# A helical minibinder against a bacterial DUF86 protein

A tryptophan, preceded closely in the sequence by a histidine and two aspartates, is the most distinctive residue of the site examined here. It belongs to the target, a bacterial DUF86 domain-containing protein, and lies on a largely helical surface that mixes hydrophobic and charged side chains. The starting design was a minibinder of 83 residues.

Target sequence: MTSRSDMDPIRRLSAAVIASAFDDLDDAKLRLRRLRATSFPDKVRIGNAIEAALYLIHDRDWIGGPDLDLWGSVLEIEIKDIRNTYRARADGVLEAIVRELVRVRDRLPPVTRDRITAVEWDARRLEVAA

Starting binder sequence: HSPFDYLGYKGDVEFPREVIAVFNRVVSKHPELREKMRKLMSSKDPKEFFELFIEFLADIDEKDPDAFEELIRIFVKYMRKIR

Structure prediction before any mutation:
Amino acid sequence: MTSRSDMDPIRRLSAAVIASAFDDLDDAKLRLRRLRATSFPDKVRIGNAIEAALYLIHDRDWIGGPDLDLWGSVLEIEIKDIRNTYRARADGVLEAIVRELVRVRDRLPPVTRDRITAVEWDARRLEVAA
Amino acid sequence: HSPFDYLGYKGDVEFPREVIAVFNRVVSKHPELREKMRKLMSSKDPKEFFELFIEFLADIDEKDPDAFEELIRIFVKYMRKIR
């Protein structure tokens, strides 16, 4: 038995929900590393990188939304600290993924180019709003 | 105007089917919890619903800790379901 399970049930649930966004960030870092491992990444690495960027964009929107206020009130913590920590870590990773995708975009099929361009614009939306 | 839309709540208490299955299993083993489940599922007031939800989760964790851990996994899955 872990002593960490002595948190009350709603607090354990709230912490798990918030942690899932940071888990996505860890996965995105791995996919960025794999994307950078070659000068011409294959279809799978490109698809995985696009997917990681989409999750980070979603999680970035989620972290800034009202649902975190609810879960933070359960935990009695400063949600501003959570938002700042996530943004400081995630925005750099997202920017790097987008930069690597744009670097190879012109070599890719039209459908994939369009997906990368859409991700680029969504990521810039977050940058401007900050 | 529900603070729990990602929990499947849309004003009339709409939990994911997987959550309902766990709730039913727990109440089957612990009939004393049936009235609390009924009140939770029929609540129309968001503040009352949240208070009942907290109390019910605490009861499940006390009576059936394995079921509670299963609920955590289900809720995390559905709160992130845009994946």

All structures and outcomes were computed, so they are predictions about binding and not measurements. In each trial, a script made one or two substitutions in the reference, meaning the best design up to that point. The starting design, which the model could not place reliably on the target, was the first reference.

## Helices 1 and 4 and the C-terminal loop

Trial 1 introduced A58M into binder helix 4, and the modelled interaction became weaker. Methionine is much longer than alanine and may have crowded its surroundings, but neither design had a dependable pose from which to read a cause. The substitution was discarded.

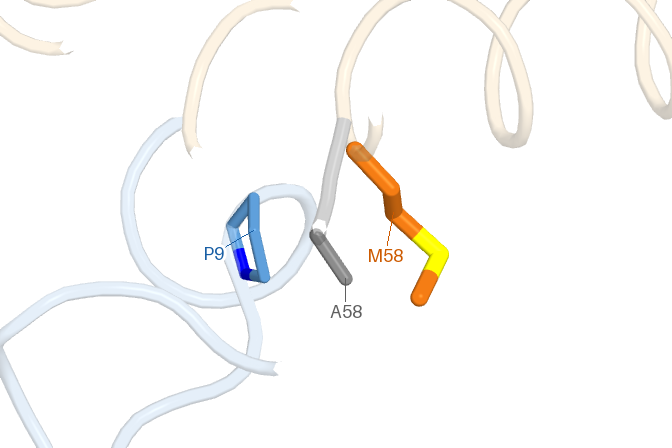
A58M near target P9, with the old side chain in gray, the new one in orange and target residues in blue. In every panel, a dashed line is a polar contact in that particular model; some don't hold up in repeat predictions, and the text doesn't count them.

Y6W, in helix 1, left predicted binding about the same in trial 2. With the larger aromatic ring the binder's placement remained uncertain, and the starting design stayed the reference.

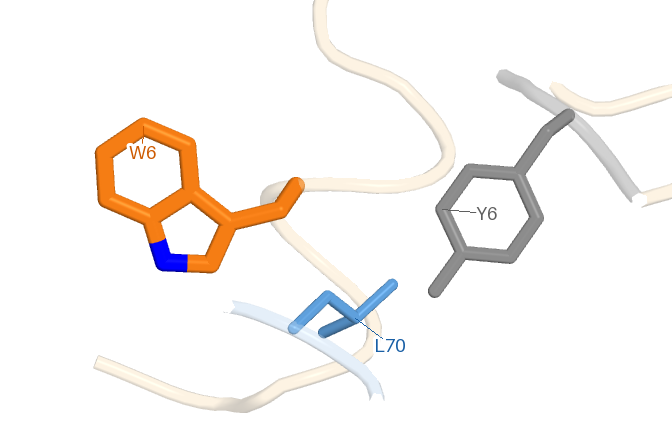
Y6W near target L70, with the old binder laid onto the new pose.

In trial 3, I82L gave a design that was expected to be a stronger binder. The model could now position it with confidence, and the leucine, in the C-terminal loop, rested against target Y55. Leucine has the same atoms as isoleucine but branches one carbon farther from the backbone, a shape that may have fitted the tyrosine ring more easily. This design became the reference.

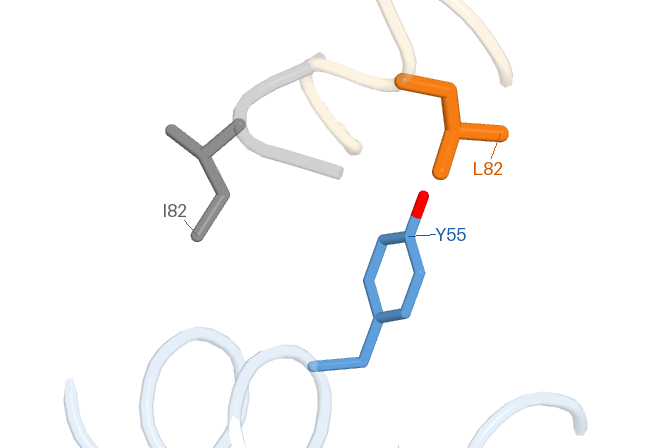
I82L and target Y55, with the old binder laid onto the new pose.

## The phenylalanines of helices 4 and 5

Trial 4 tested F53M in helix 4, which was expected to reduce affinity. The phenylalanine had only grazed target L13, yet with methionine the pose became unreliable. Since so little direct contact was at stake, the rigid ring may have mattered for supporting the binder's own helices. F53 was retained.

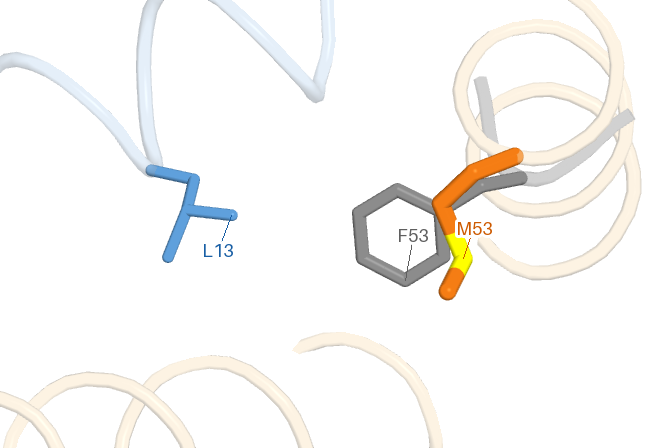
F53M beside target L13.

F50M, one helical turn away, also made the modelled interface deteriorate in trial 5. F50 had no persistent contact with the target in the reference, but its replacement again left the binder without a clear placement. The contacts did not explain this, although a role in internal packing was plausible. The reference was unchanged.

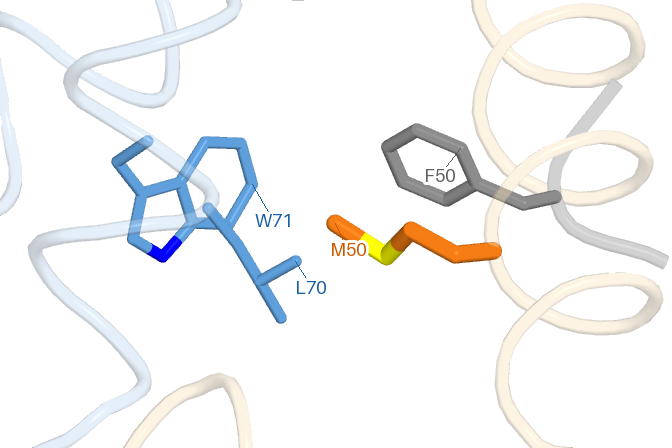
F50M near target L70 and W71.

With F68Y in helix 5, the binder of trial 6 was far less likely to bind, by the model. F68 had lain against target P9 and R12, whereas the tyrosine variant had no trustworthy pose. Tyrosine adds only a hydroxyl group, but that group needs both room and a hydrogen-bonding partner, and this position may have lacked either. The substitution was rejected.

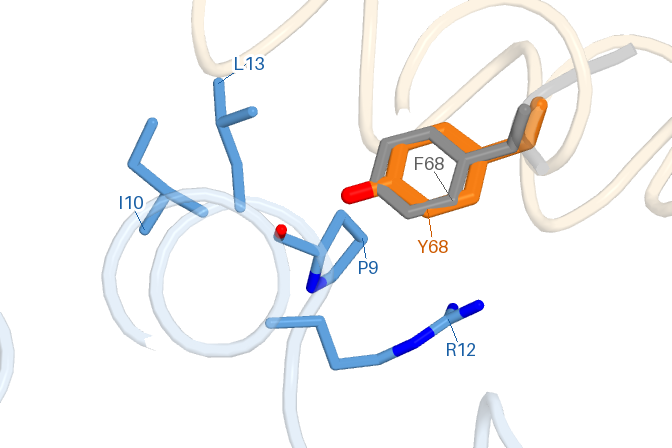
F68Y among target P9, I10, R12 and L13.

## The C-terminal end of helix 5

Trial 7 made the substitution M79R, which was expected to enhance affinity greatly. Methionine had packed against target V17. Arginine kept that contact and extended it to target A21 and W62, while forming salt bridges with D24 and D59, a hydrogen bond to S20 and a backbone hydrogen bond with H58. Elsewhere, binder F53 came to rest on target I10, and binder R80 on target Y55.

Arginine's two-part structure probably accounted for the gain. Its hydrocarbon stem can cover nonpolar surface much as methionine does, while its positive guanidinium group can donate hydrogen bonds in several directions and pair with neighbouring carboxylates. The design became the new reference.

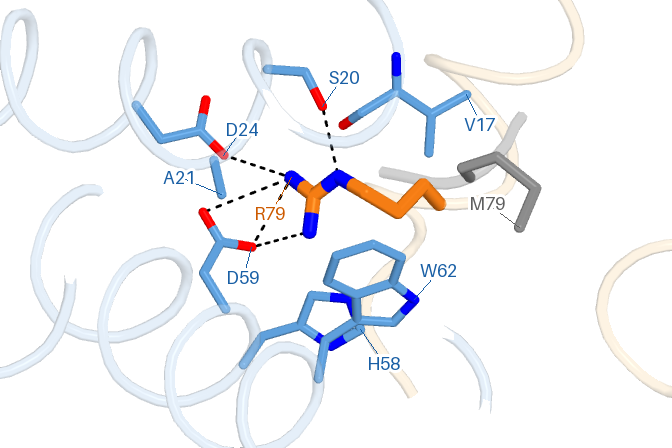
M79R with target V17, S20, A21, D24, H58, D59 and W62.

In trial 8, R79V made the modelled interaction much weaker. Valine still touched target V17 and W62, but the salt bridges and hydrogen bonds disappeared, as did the packing on A21. Binder L82 also lost contact with target H58. A short hydrophobic side chain apparently satisfied only the nonpolar part of this site, and arginine was kept.

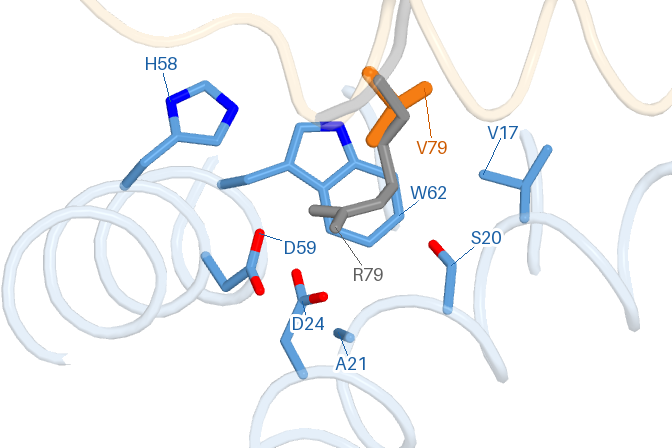
R79V with target V17, S20, A21, D24, H58, D59 and W62.

Y78H, at the adjacent position, had no appreciable effect on predicted affinity in trial 9 and was not adopted. Neither ring engaged the target consistently. Consecutive residues in a helix point about a hundred degrees apart, so immediate neighbours can have very different roles.

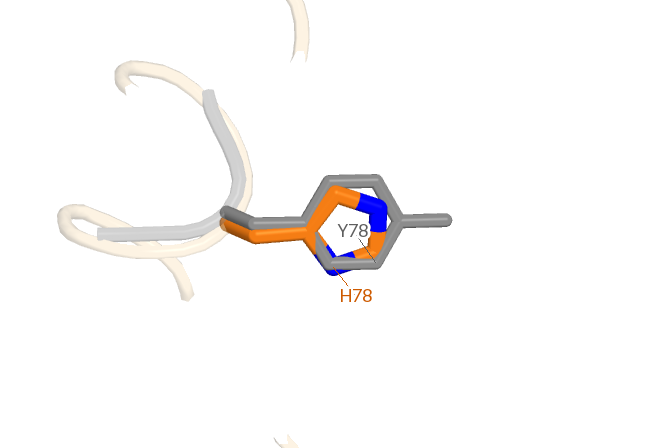
Y78H, with no target residue close enough to be drawn.

## The start of helix 4 and the N-terminal segment

Trial 10 placed D45T in the loop before helix 4, and the modelled interface neither improved nor deteriorated. The substitution removed a negative charge at a position where neither residue had a lasting target contact. The reference stood.

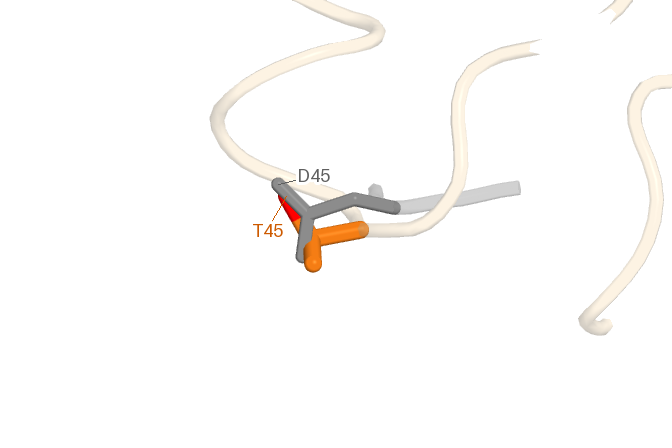
D45T, with no target residue near enough to show.

The charge reversal K47E, in helix 4, left the design about as likely to bind, by the model, in trial 11. Both lysine and glutamate stayed clear of the target. Binder P3 gained a contact with target L70, but this brought no evident benefit, and the substitution was not carried forward.

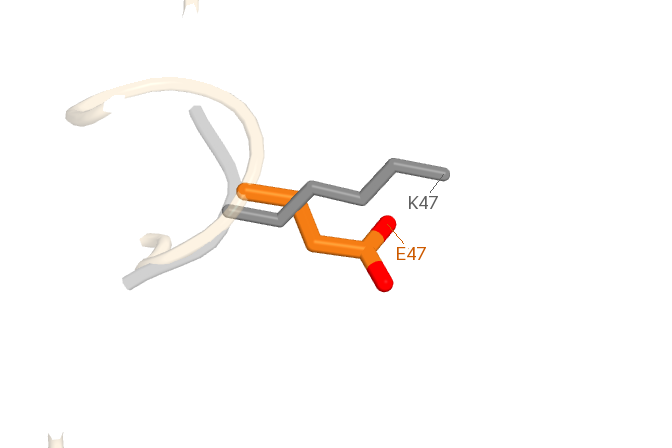
K47E, without any target residue in drawing range.

In trial 12, L7I in helix 1 left the modelled interaction essentially unchanged. Leucine had packed against target L70, which isoleucine merely brushed. Close side-chain packing at this spot therefore seemed to contribute little, and L7 remained in the reference.

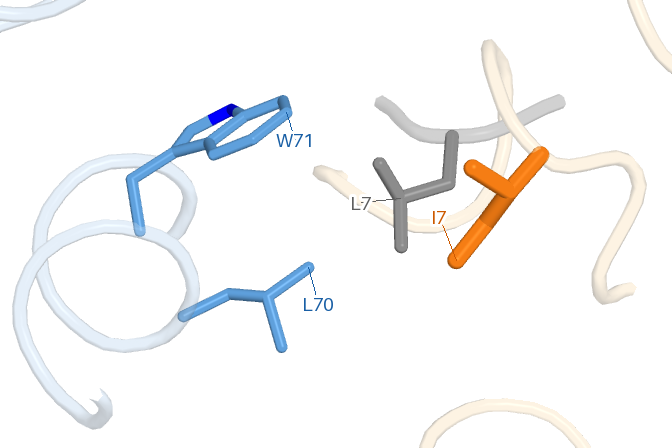
L7I beside target L70 and W71.

H1E was not expected to alter affinity appreciably in trial 13. The N-terminal residue formed no stable contact as either histidine or glutamate, so the added charge had no apparent partner on the target. It was not retained.

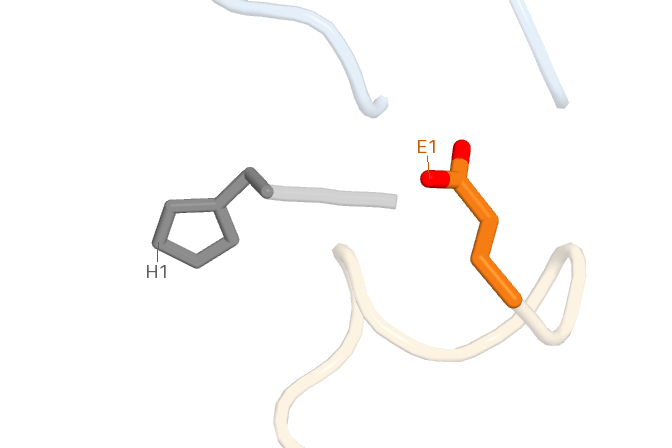
H1E, with the old binder laid onto the new pose and no target residue close enough to be drawn.

## The face of helix 5 and neighbouring segments

Trial 14 combined P16S in helix 2 with I72T in helix 5, and the modelled interface improved. Position 16 stayed away from the target, while threonine at position 72 packed on target L13 as isoleucine had. The contacts that changed lay elsewhere. Binder L7 gained a backbone hydrogen bond with target W71, binder Y9 packed on the same tryptophan, and binder F50 reached target I10. Binder F4 lost its contact with target L70, and binder V76 its contact with target V17.

This pattern suggested a small resettling of the binder. Serine frees the backbone from proline's constraint, and threonine keeps isoleucine's branching with less bulk, so either might have allowed it. Neither was tested alone, and both passed into the new reference.

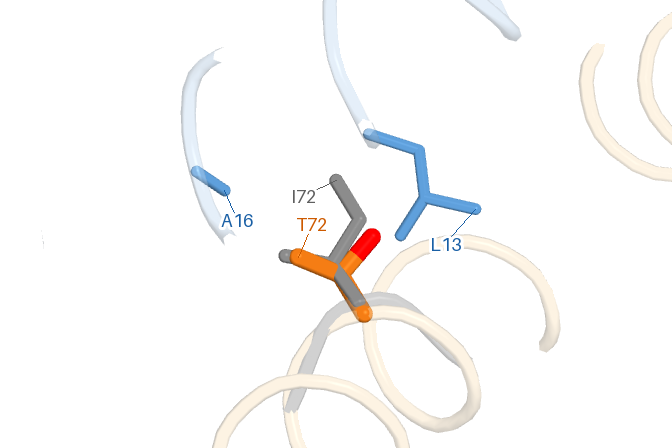
I72T beside target L13 and A16.

With R79Y and L82F together, the design of trial 15 was expected to be a much weaker binder. Tyrosine packed broadly against target V17, S20, A21, H58, D59 and W62, and made hydrogen bonds to D59 and, through the backbone, to H58. Being uncharged, it could not replace the salt bridges. Phenylalanine at position 82 only skimmed target H58, where leucine had packed on L54, Y55 and H58. Binder V76 and R80 also lost their packing on target S20.

The loss could not be assigned to either substitution, but extensive aromatic contact was evidently not enough to rescue the pair. Both were discarded.

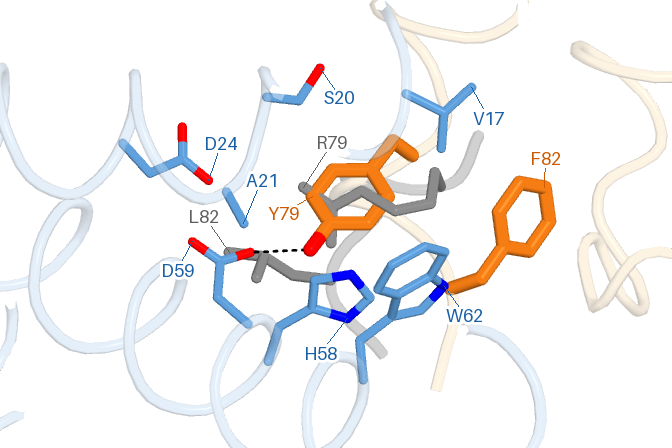
R79Y and L82F with target V17, S20, A21, D24, H58, D59 and W62.

Trial 16 paired F68L with R79M, and the modelled interaction weakened sharply. Leucine at position 68 still met target P9 but no longer reached R12. Methionine at position 79 kept the packing on target W62 and the backbone hydrogen bond with H58, while losing arginine's other interactions. The result agreed with the comparison of methionine and arginine in trial 7, although the share due to F68L was unknown. The reference was retained.

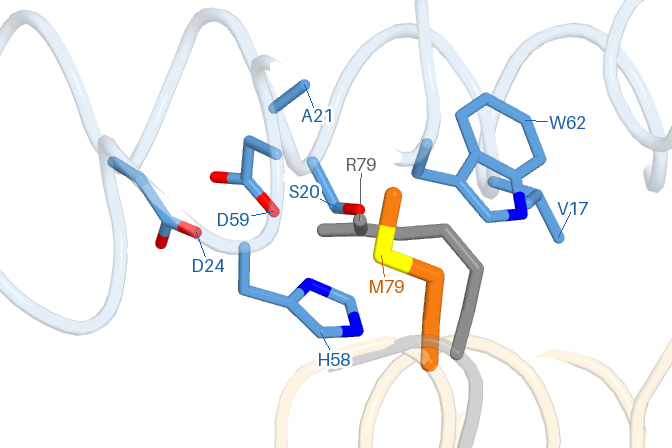
R79M with target V17, S20, A21, D24, H58, D59 and W62.

## Opposite the target's N-terminal arginines

D61E in helix 4 and R83V at the C-terminus together left predicted affinity about level in trial 17. Binder D61 had formed salt bridges with target R4 and R12 and packed on P9; the longer glutamate kept R12 and P9 but lost R4. Valine gave up the faint contact that R83 had made with target H58. Binder A58 gained a contact with target D6, while binder V76 and R79 lost their packing on target S20 and A21, respectively. Either the R4 bridge mattered little or the changes offset one another. The pair was not adopted.

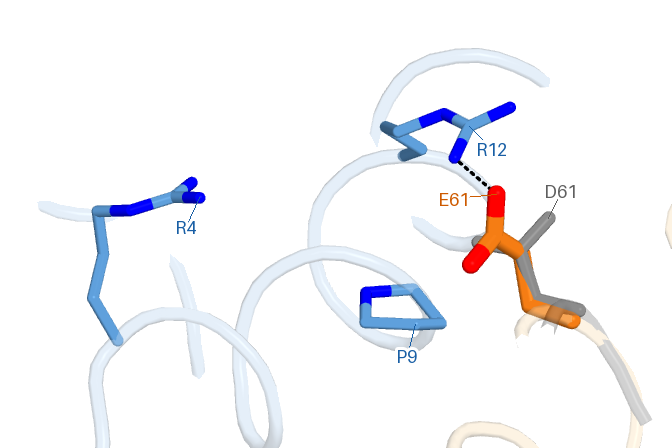
D61E with target R4, P9 and R12.

In trial 18, E69R in helix 5 with R83K produced a design expected to bind about as well as the reference. Binder E69 had been in marginal contact with target R12, and R83 with target H58; neither replacement held a contact. Binder I54 gained packing on target M7, whereas binder F68, V76 and R79 lost packing on target R12, S20 and A21, respectively. Reversing a charge near an arginine thus carried no visible net penalty, perhaps because the glutamate had never formed a firm ion pair. The reference did not change.

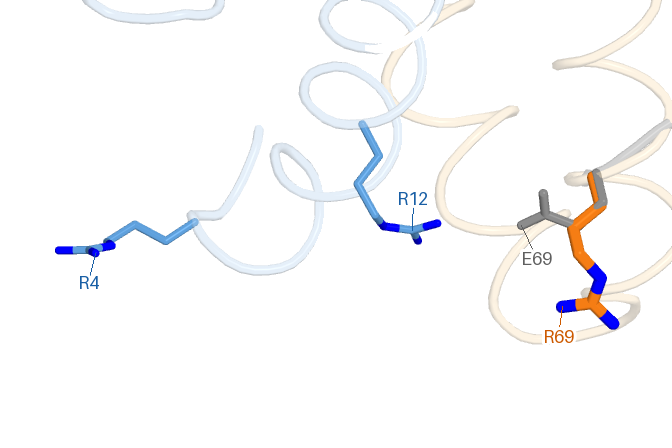
E69R near target R4 and R12.

Trial 19 combined Y6S with E69D, and the modelled interaction was again much the same. Serine, like tyrosine, made only glancing contact with target L70, and the shorter aspartate lost the slight contact with target R12. Together with the earlier variants at these positions, this suggested that both were peripheral. Neither substitution was kept.

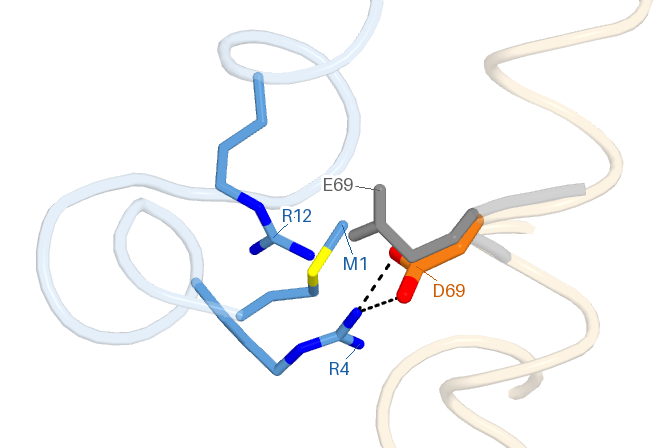
E69D near target M1, R4 and R12.

## What the predictions favor at this site

The best design was that of trial 14, carrying P16S, I72T, M79R and I82L. It had a confidently modelled interface and was expected to be a far stronger binder than the starting design.

Final binder sequence: HSPFDYLGYKGDVEFSREVIAVFNRVVSKHPELREKMRKLMSSKDPKEFFELFIEFLADIDEKDPDAFEELTRIFVKYRRKLR

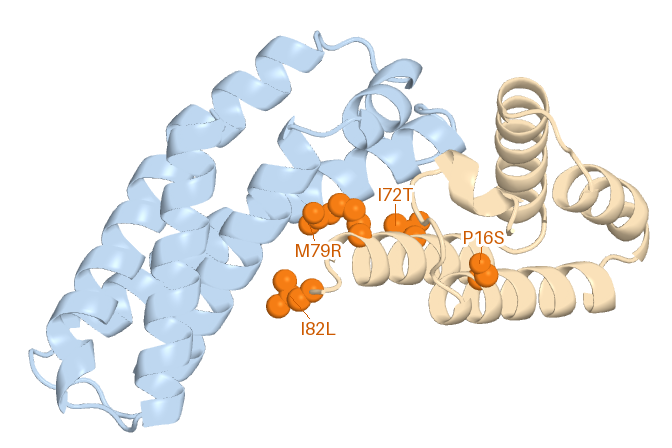
The final complex, with the target in pale blue, the binder in pale orange and the side chains that differ from the start as orange spheres.

Above all, the predictions favored arginine at binder position 79, packing on target V17, A21 and W62 and pairing with D24 and D59. Beside it, binder R80 formed another salt bridge to target D24, and leucine, preferred over isoleucine at position 82, covered target L54, Y55 and H58.

The rest of the modelled interface was mostly nonpolar. Binder F50, F53, I54 and L57 surrounded target I10, binder F53, T72 and F75 met target L13, and binder Y9 and F75 lay against target W71. Phenylalanine was preferred at positions 50, 53 and 68, the last resting on target P9 and R12. Either acidic residue at binder position 61 could pair with target R12, while positions 1, 6, 45, 47, 69, 78 and 83 tolerated the changes tried.

The predictions argued against uncharged side chains at position 79, tyrosine at 68, and methionine at 50, 53 or, in the starting design, 58. Overall, they favored closely fitted hydrophobic side chains along the target's helices, together with a long, positively charged one reaching the aspartates beside target W62.